Substitutions at a nanobody interface with the small subunit of nitrite reductase

The surface covered by the nanobody is formed largely by loops, with adjoining strands, on the small subunit of nitrite reductase (NAD(P)H) from Micrococcales. It mixes nonpolar valine, leucine and proline side chains with charged groups and accessible backbone. All structures and outcomes described here are computational predictions, and none comes from an experiment.

Target sequence: MSATWIPVCTMADLEVERGRAALIEGEQLALFLLSDGSVRAVSNLDPYSGAHVLSRGIVGSRTLVDGTEAPTISSPLHKQAWDLRTGVVLETQGKDDRSIPVFPVGVDGDRILIRWKETS

Starting nanobody sequence: QVQLVETGGGLVQPGGSLRLSCTASGFTFKYSVMYWVRQAPGKGLEWLSGIGVGPDNKSYARSVKGRFTISRDNAKNTLYLQMNSLQPDDTAVYFCVKVGYDKSTKGLKYYWGQGTQVTVSS

Residues are numbered sequentially along each chain, not by an antibody scheme. In the starting model, Tyr31 and Val33 of the nanobody's first binding loop (CDR1) rest against target Pro47, Arg98 and Val88. In CDR2, Val53 covers target Ser99 to Pro101, while Asp56 and Asn57 hydrogen-bond to the target backbone. In CDR3, Lys98 and Lys103 form salt bridges with target Asp97 and Glu91, respectively. Each mutant is made from, and compared with, the current lead, meaning the best nanobody design so far.

1. G54Y is favored by the calculation and becomes the current lead. Gly54 in CDR2 only grazes target Pro101, whereas the tyrosine lies along target Pro101, Val102, Phe103 and Pro104 and hydrogen-bonds to the backbone of target Lys117. The gain probably comes from covering a nonpolar stretch with a ring that also carries a polar tip.

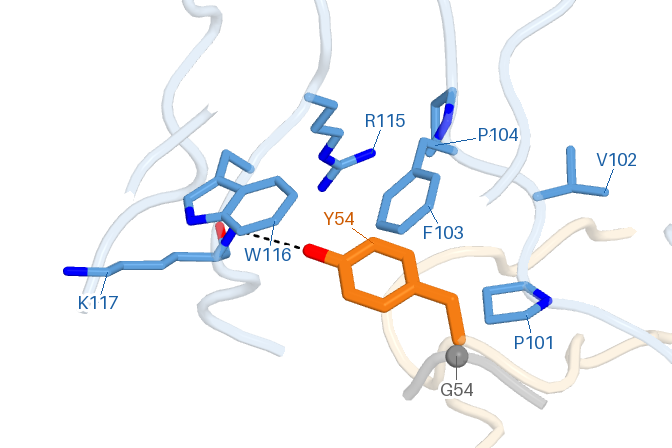
G54Y is shown with the old residue in gray, the new side chain in orange and target residues, including Pro101 to Pro104 and Lys117, in blue. Each close-up shows one of several predicted models, with close polar atoms joined by dashes; the discussion ignores those that don't recur across predictions.

2. N57F+V99I scores far below the current lead. Beforehand, Asn57 in CDR2 sits at the edge of target Val102 and Pro104, and Val99 in CDR3 rests on target Val88. The mutant cannot be placed reliably on the target, so its contacts are unknown. Both side chains grow, making crowding possible at either site.

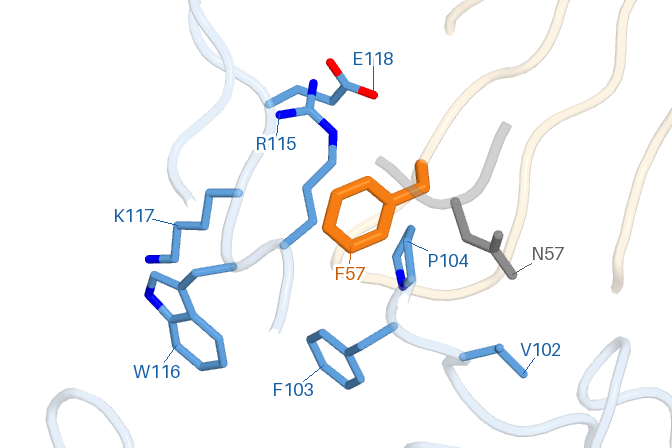
The N57F site is shown near target Val102, Pro104 and Arg115.

3. With Y54V+K58H, the modelled interface deteriorates. Val54 retains only a glancing contact with target Pro101, giving up the tyrosine's broad packing and hydrogen bond. Neither lysine nor histidine at CDR2 position 58 engages the target steadily, so the shorter side chain at 54 is the likelier cause. New packing by binder Pro55 and Leu108 does not make up the difference.

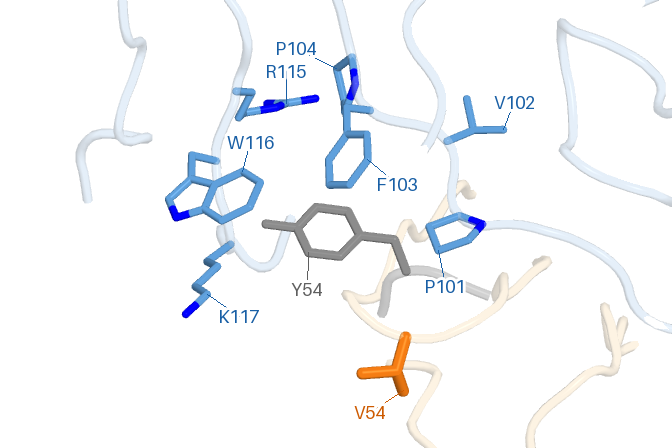
Y54V is shown beside target Pro101 to Pro104 and Lys117.

4. Y31I+V53W+K58L is strongly disfavored. In the current lead, Tyr31 lies against target Pro47 and Arg98, Val53 covers target Ser99 to Pro101, and Lys58 has no lasting partner. No dependable arrangement emerges for the mutant. Tryptophan may be too large for the valine's place, although its effect cannot be separated from the others.

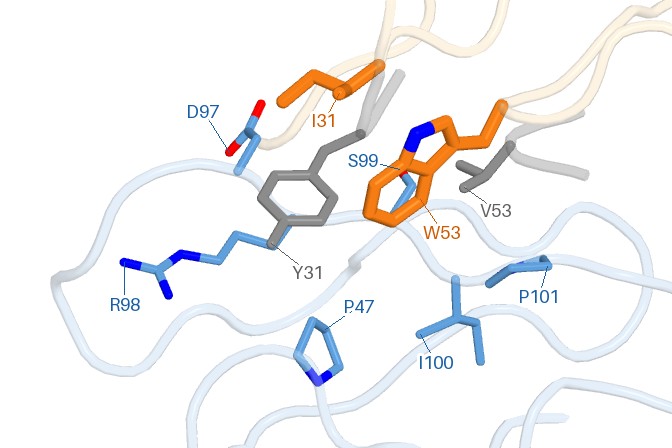
The V53W and Y31I sites are shown with target Pro47 and Asp97 to Pro101.

5. D56S+K58Y+Y101R is computed to be highly unfavorable. Ser56 keeps the aspartate's contact with target Lys117, and Tyr58 reaches target Arg115. In CDR3, Arg101 replaces a ring lying on target Val89, Leu90 and Glu91. It gains a salt bridge to that glutamate but brings positive charge close to target Arg62. Binder Tyr54 also shifts toward target Glu27, losing target Pro104 and the Lys117 backbone bond. Repulsion and this rearrangement may both contribute.

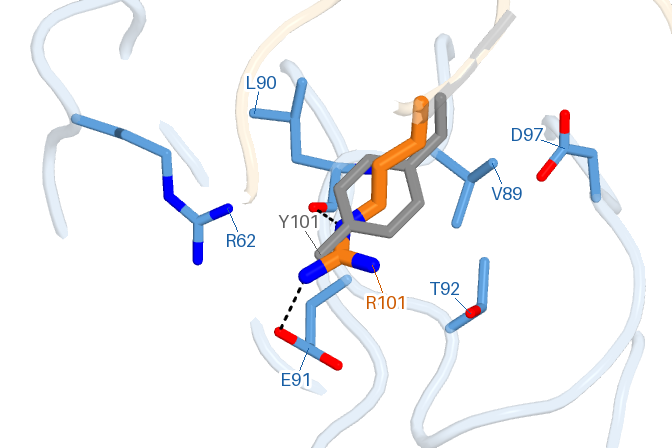
Y101R is shown among target Arg62, Val89, Leu90 and Glu91.

6. Y31L scores above the current lead and is carried forward alongside G54Y. Leucine at this CDR1 position preserves the packing against target Arg98 and the main-chain hydrogen bond with target Ser99, which needs no particular side chain. It no longer reaches target Pro47. These contacts do not explain the gain.

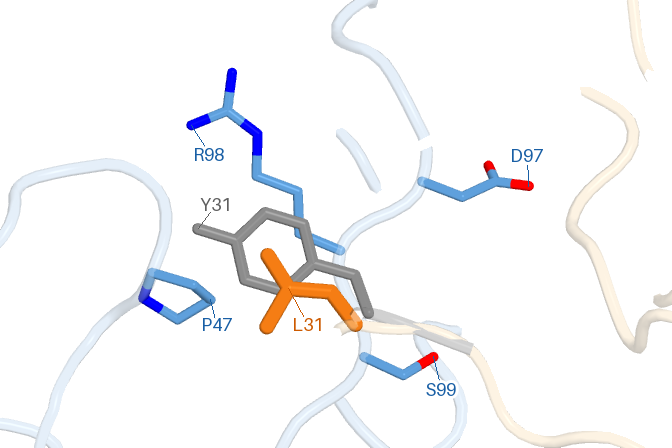
Y31L is shown next to target Pro47, Arg98 and Ser99.

7. L31Y+G100S improves the modelled interface, so the current lead now carries G54Y+G100S. The restored Tyr31 regains target Pro47, and Ser100 in CDR3 hydrogen-bonds to target Asp97, which glycine only brushed. Binder Lys103 gains a salt bridge with target Glu91, and binder Lys106 a backbone bond with target Val65, while other contacts lapse, including that of binder Val99 with target Val88. Since serine is the only difference from mutant 1, it appears helpful in this background.

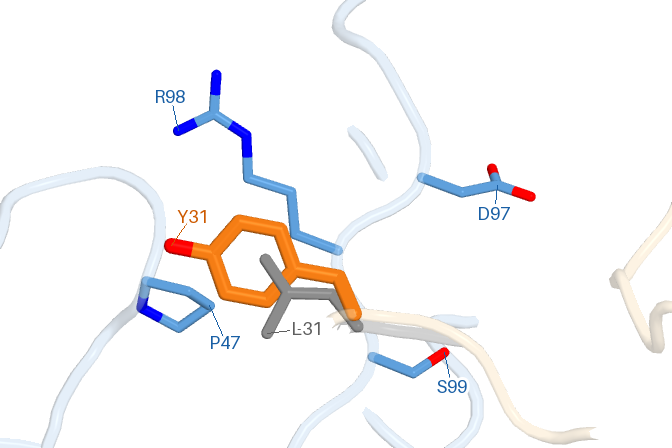
L31Y is shown with target Pro47 and Asp97 to Ser99.

8. D56A scores about level with the current lead and is not retained. Asp56 in CDR2 hydrogen-bonds to the backbone of target Glu118, whereas alanine simply rests against that residue. The bond seems dispensable, or its loss may be offset by removing a negative charge near the glutamate.

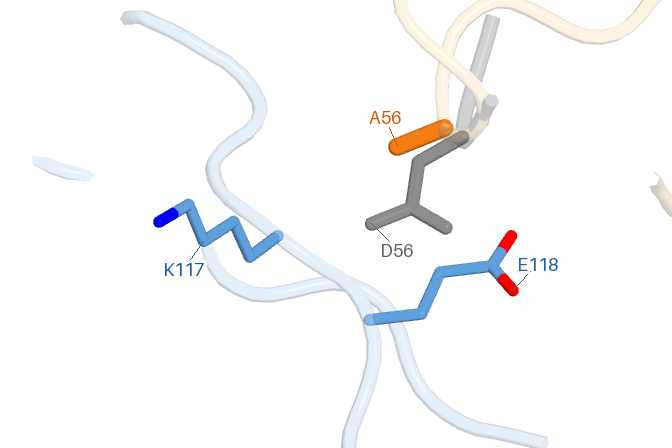
D56A is shown beside target Lys117 and Glu118.

9. The calculation strongly disfavors S100D+K103R and finds no reliable placement for it. The substitutions alter Ser100, which hydrogen-bonds to target Asp97, and Lys103, which pairs with target Glu91. Arginine preserves the positive charge, but aspartate would set one carboxylate against another. Repulsion at binder position 100 is therefore a plausible, though unproven, cause.

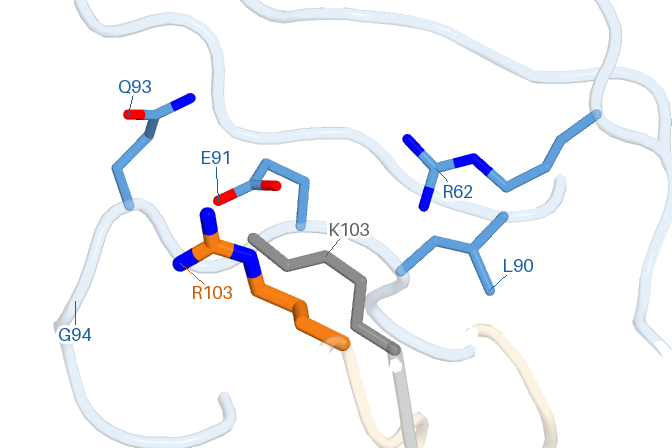
The K103R site is shown near target Arg62, Leu90 and Glu91.

10. Y54F+G107M falls far below the current lead. Phe54 still covers target Pro101, Phe103 and Pro104, but it lacks the hydroxyl, and the bond to the backbone of target Lys117 disappears. Met107 in CDR3 settles against target Val65, which glycine hardly reached. The penalty could reflect the missing hydrogen bond, the loss of glycine's backbone freedom, or both.

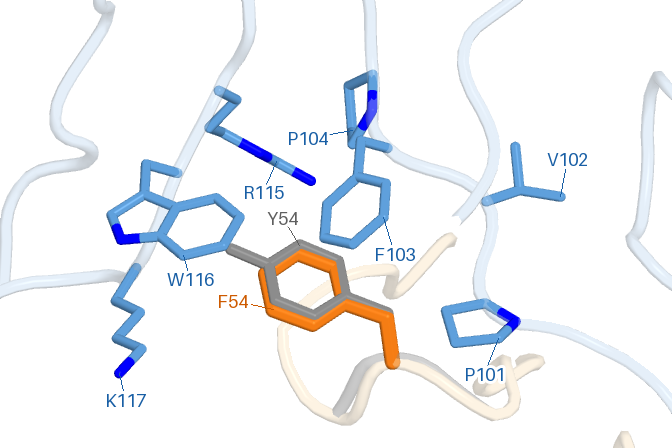
Y54F is shown with target Pro101 to Pro104, Trp116 and Lys117.

11. With V99L+S100G, the modelled interface deteriorates sharply. Leu99 makes fuller contact with target Val88 than valine does, while Gly100 gives up the hydrogen bond to target Asp97. In CDR2, Tyr54 loses target Phe103, Pro104 and the Lys117 backbone bond. This suggests that a local packing gain in CDR3 comes with a less suitable seating of the whole nanobody.

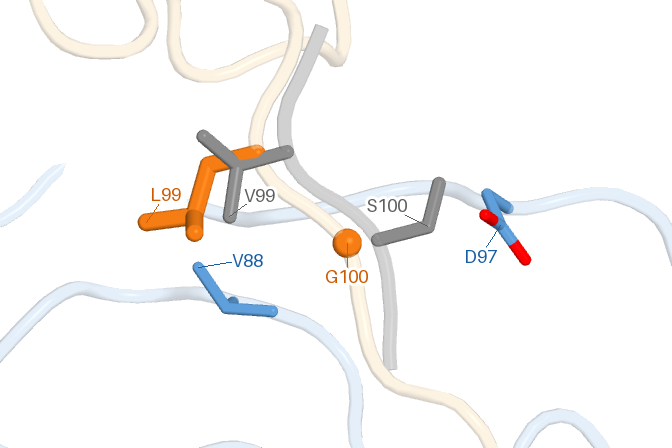
V99L and S100G are shown beside target Val88 and Asp97.

12. Y54V+K103N+T105Y is heavily disfavored. Val54 touches target Pro101 and Phe103 without the tyrosine's reach or hydrogen bond, and neutral Asn103 cannot maintain the salt bridge to target Glu91. Tyr105 in CDR3 meets target Val65 more fully than threonine does, but the losses presumably outweigh this.

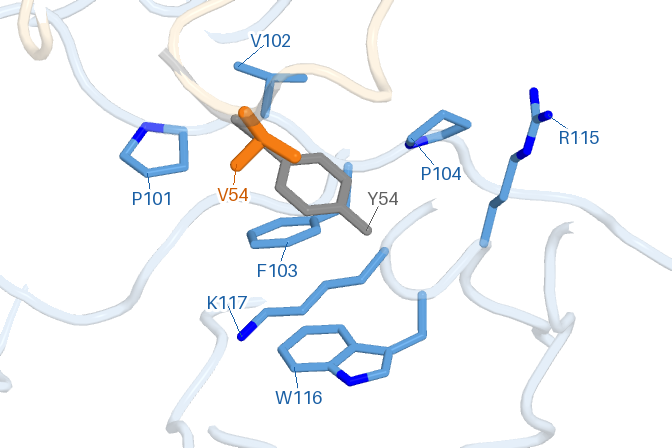
Y54V is shown alongside target Pro101, Phe103 and Lys117.

13. N57H is computed to be unfavorable. Asn57 in CDR2 hydrogen-bonds to the backbone of target Val102, and histidine exchanges this for packing against target Pro104. The compact amide probably suits the backbone's geometry better than a ring does, which would also be consistent with the phenylalanine in mutant 2.

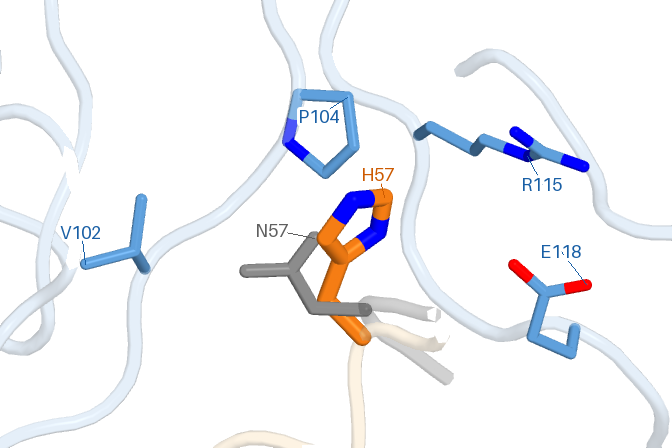
N57H is shown near target Val102, Pro104, Arg115 and Glu118.

14. P55Y+D56A+L108W is favored, and all three substitutions enter the current lead. Leu108 in CDR3 has no persistent target contact, whereas Trp108 spreads across target Leu64, Val88 and Leu90, a nonpolar patch suited to its broad ring. In CDR2, Tyr55 replaces an unengaged proline and only skims target Lys117 and Glu118, while Ala56 gives up the aspartate's backbone bond. Binder Tyr54, Asn57 and Lys58 gain contacts with target Trp116, Pro104 and Glu118, respectively. Trp108 offers the clearest explanation, but no mutant isolates it.

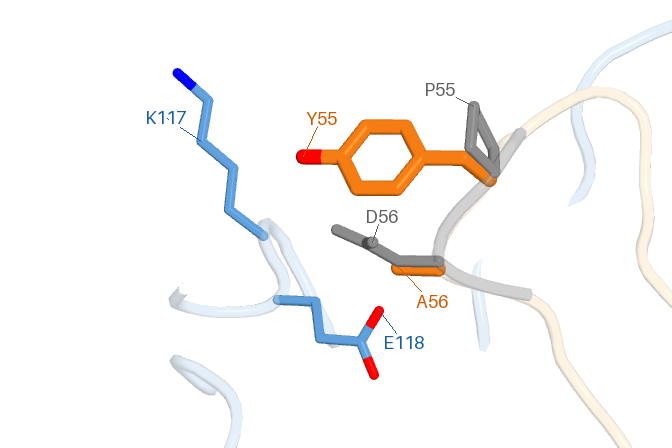
P55Y and D56A are shown beside target Lys117 and Glu118.

15. V33W scores far below the current lead. Tryptophan in CDR1 keeps the valine's contact with target Val88 and adds packing and a backbone hydrogen bond at target Thr86. However, binder Asn57 leaves target Pro104, and binder Lys58 loses its packing and salt bridge with target Glu118. The added bulk may push CDR2 out of position.

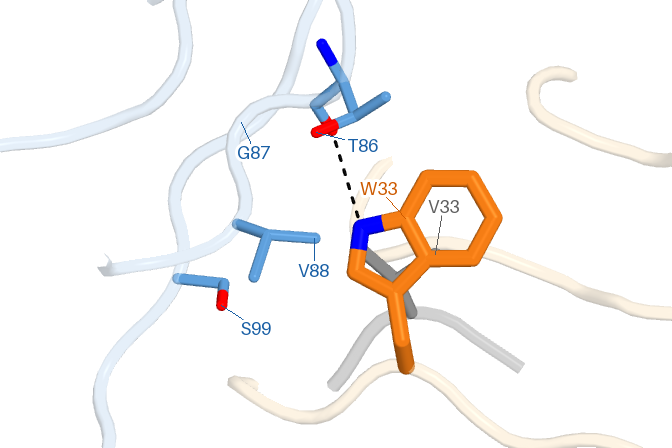
V33W is shown with target Thr86, Gly87, Val88 and Ser99.

16. Y31D+Y54I is computed to be very unfavorable, and its position on the target is uncertain. It removes the ring that lies on target Pro47 and Arg98, together with the tyrosine linking target Pro101, Phe103 and Pro104 to the backbone of target Trp116 and Lys117. Either loss could matter, and the result agrees with the earlier replacements of binder Tyr54.

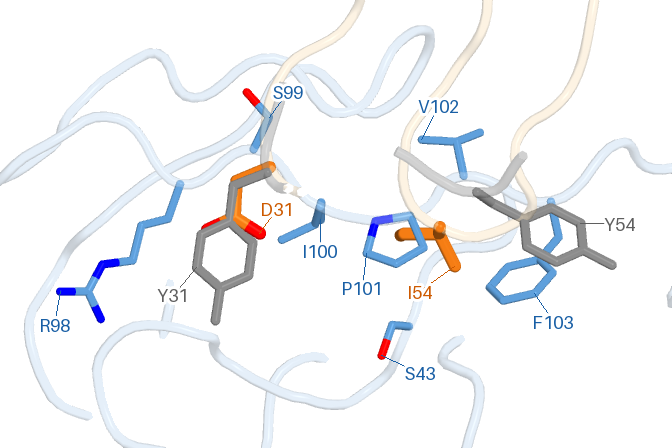
Y31D and Y54I are overlaid on the earlier design's pose, with target Ser43 and Arg98 to Phe103.

17. S100G leaves the modelled interface about as favorable as before, and the current lead keeps its serine. Glycine forfeits the hydrogen bond to target Asp97, while binder Trp108 gains contact with target Asp83. The bond thus appears dispensable in this background, which also casts suspicion on V99L in mutant 11.

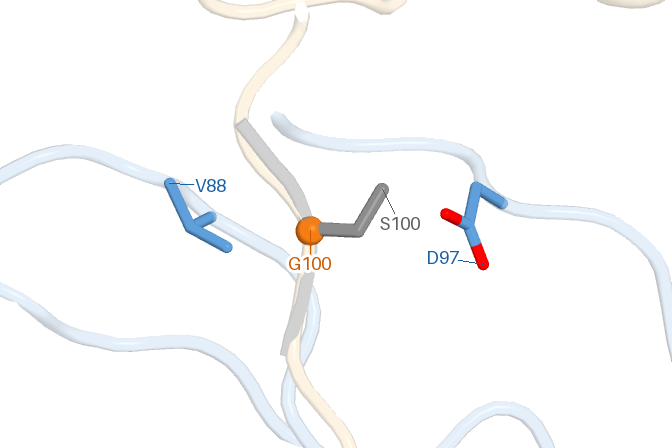
S100G is shown next to target Val88 and Asp97.

The best design overall is mutant 14, which differs from the start by G54Y+P55Y+D56A+G100S+L108W. It scores far above the starting nanobody, and its interface is predicted with confidence.

Final nanobody sequence: QVQLVETGGGLVQPGGSLRLSCTASGFTFKYSVMYWVRQAPGKGLEWLSGIGVYYANKSYARSVKGRFTISRDNAKNTLYLQMNSLQPDDTAVYFCVKVSYDKSTKGWKYYWGQGTQVTVSS

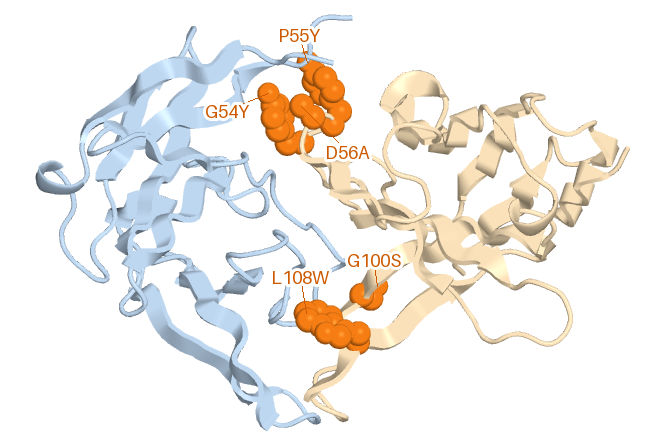
The final complex is shown with the target in pale blue, the nanobody in pale orange and the side chains that differ from the start as orange spheres.

Against this target, the predictions most clearly favor tyrosine at binder position 54, where it covers the nonpolar stretch from target Pro101 to Pro104 and hydrogen-bonds to nearby backbone. Every mutant replacing it scores lower, although each also carries other substitutions. Around it, they favor asparagine at binder position 57 and compact nonpolar residues at 33 and, less certainly, 53 and 99. A large aromatic residue at binder position 108 appears to suit target Leu64, Val88 and Leu90. The favored design also keeps Tyr101 against that patch, with Lys58, Lys98 and Lys103 opposite target Glu118, Asp97 and Glu91.

There is more latitude at binder position 31 (tyrosine or leucine), 56 (aspartate or alanine) and, in the final background, 100 (serine or glycine). The predictions argue against rings at binder positions 33 and 57 and, on the weaker evidence of combined substitutions, against placing like charges near target Asp97 or Arg62. Added contacts are not enough in themselves, since several mutants that gain them while disturbing those of CDR2 are strongly disfavored.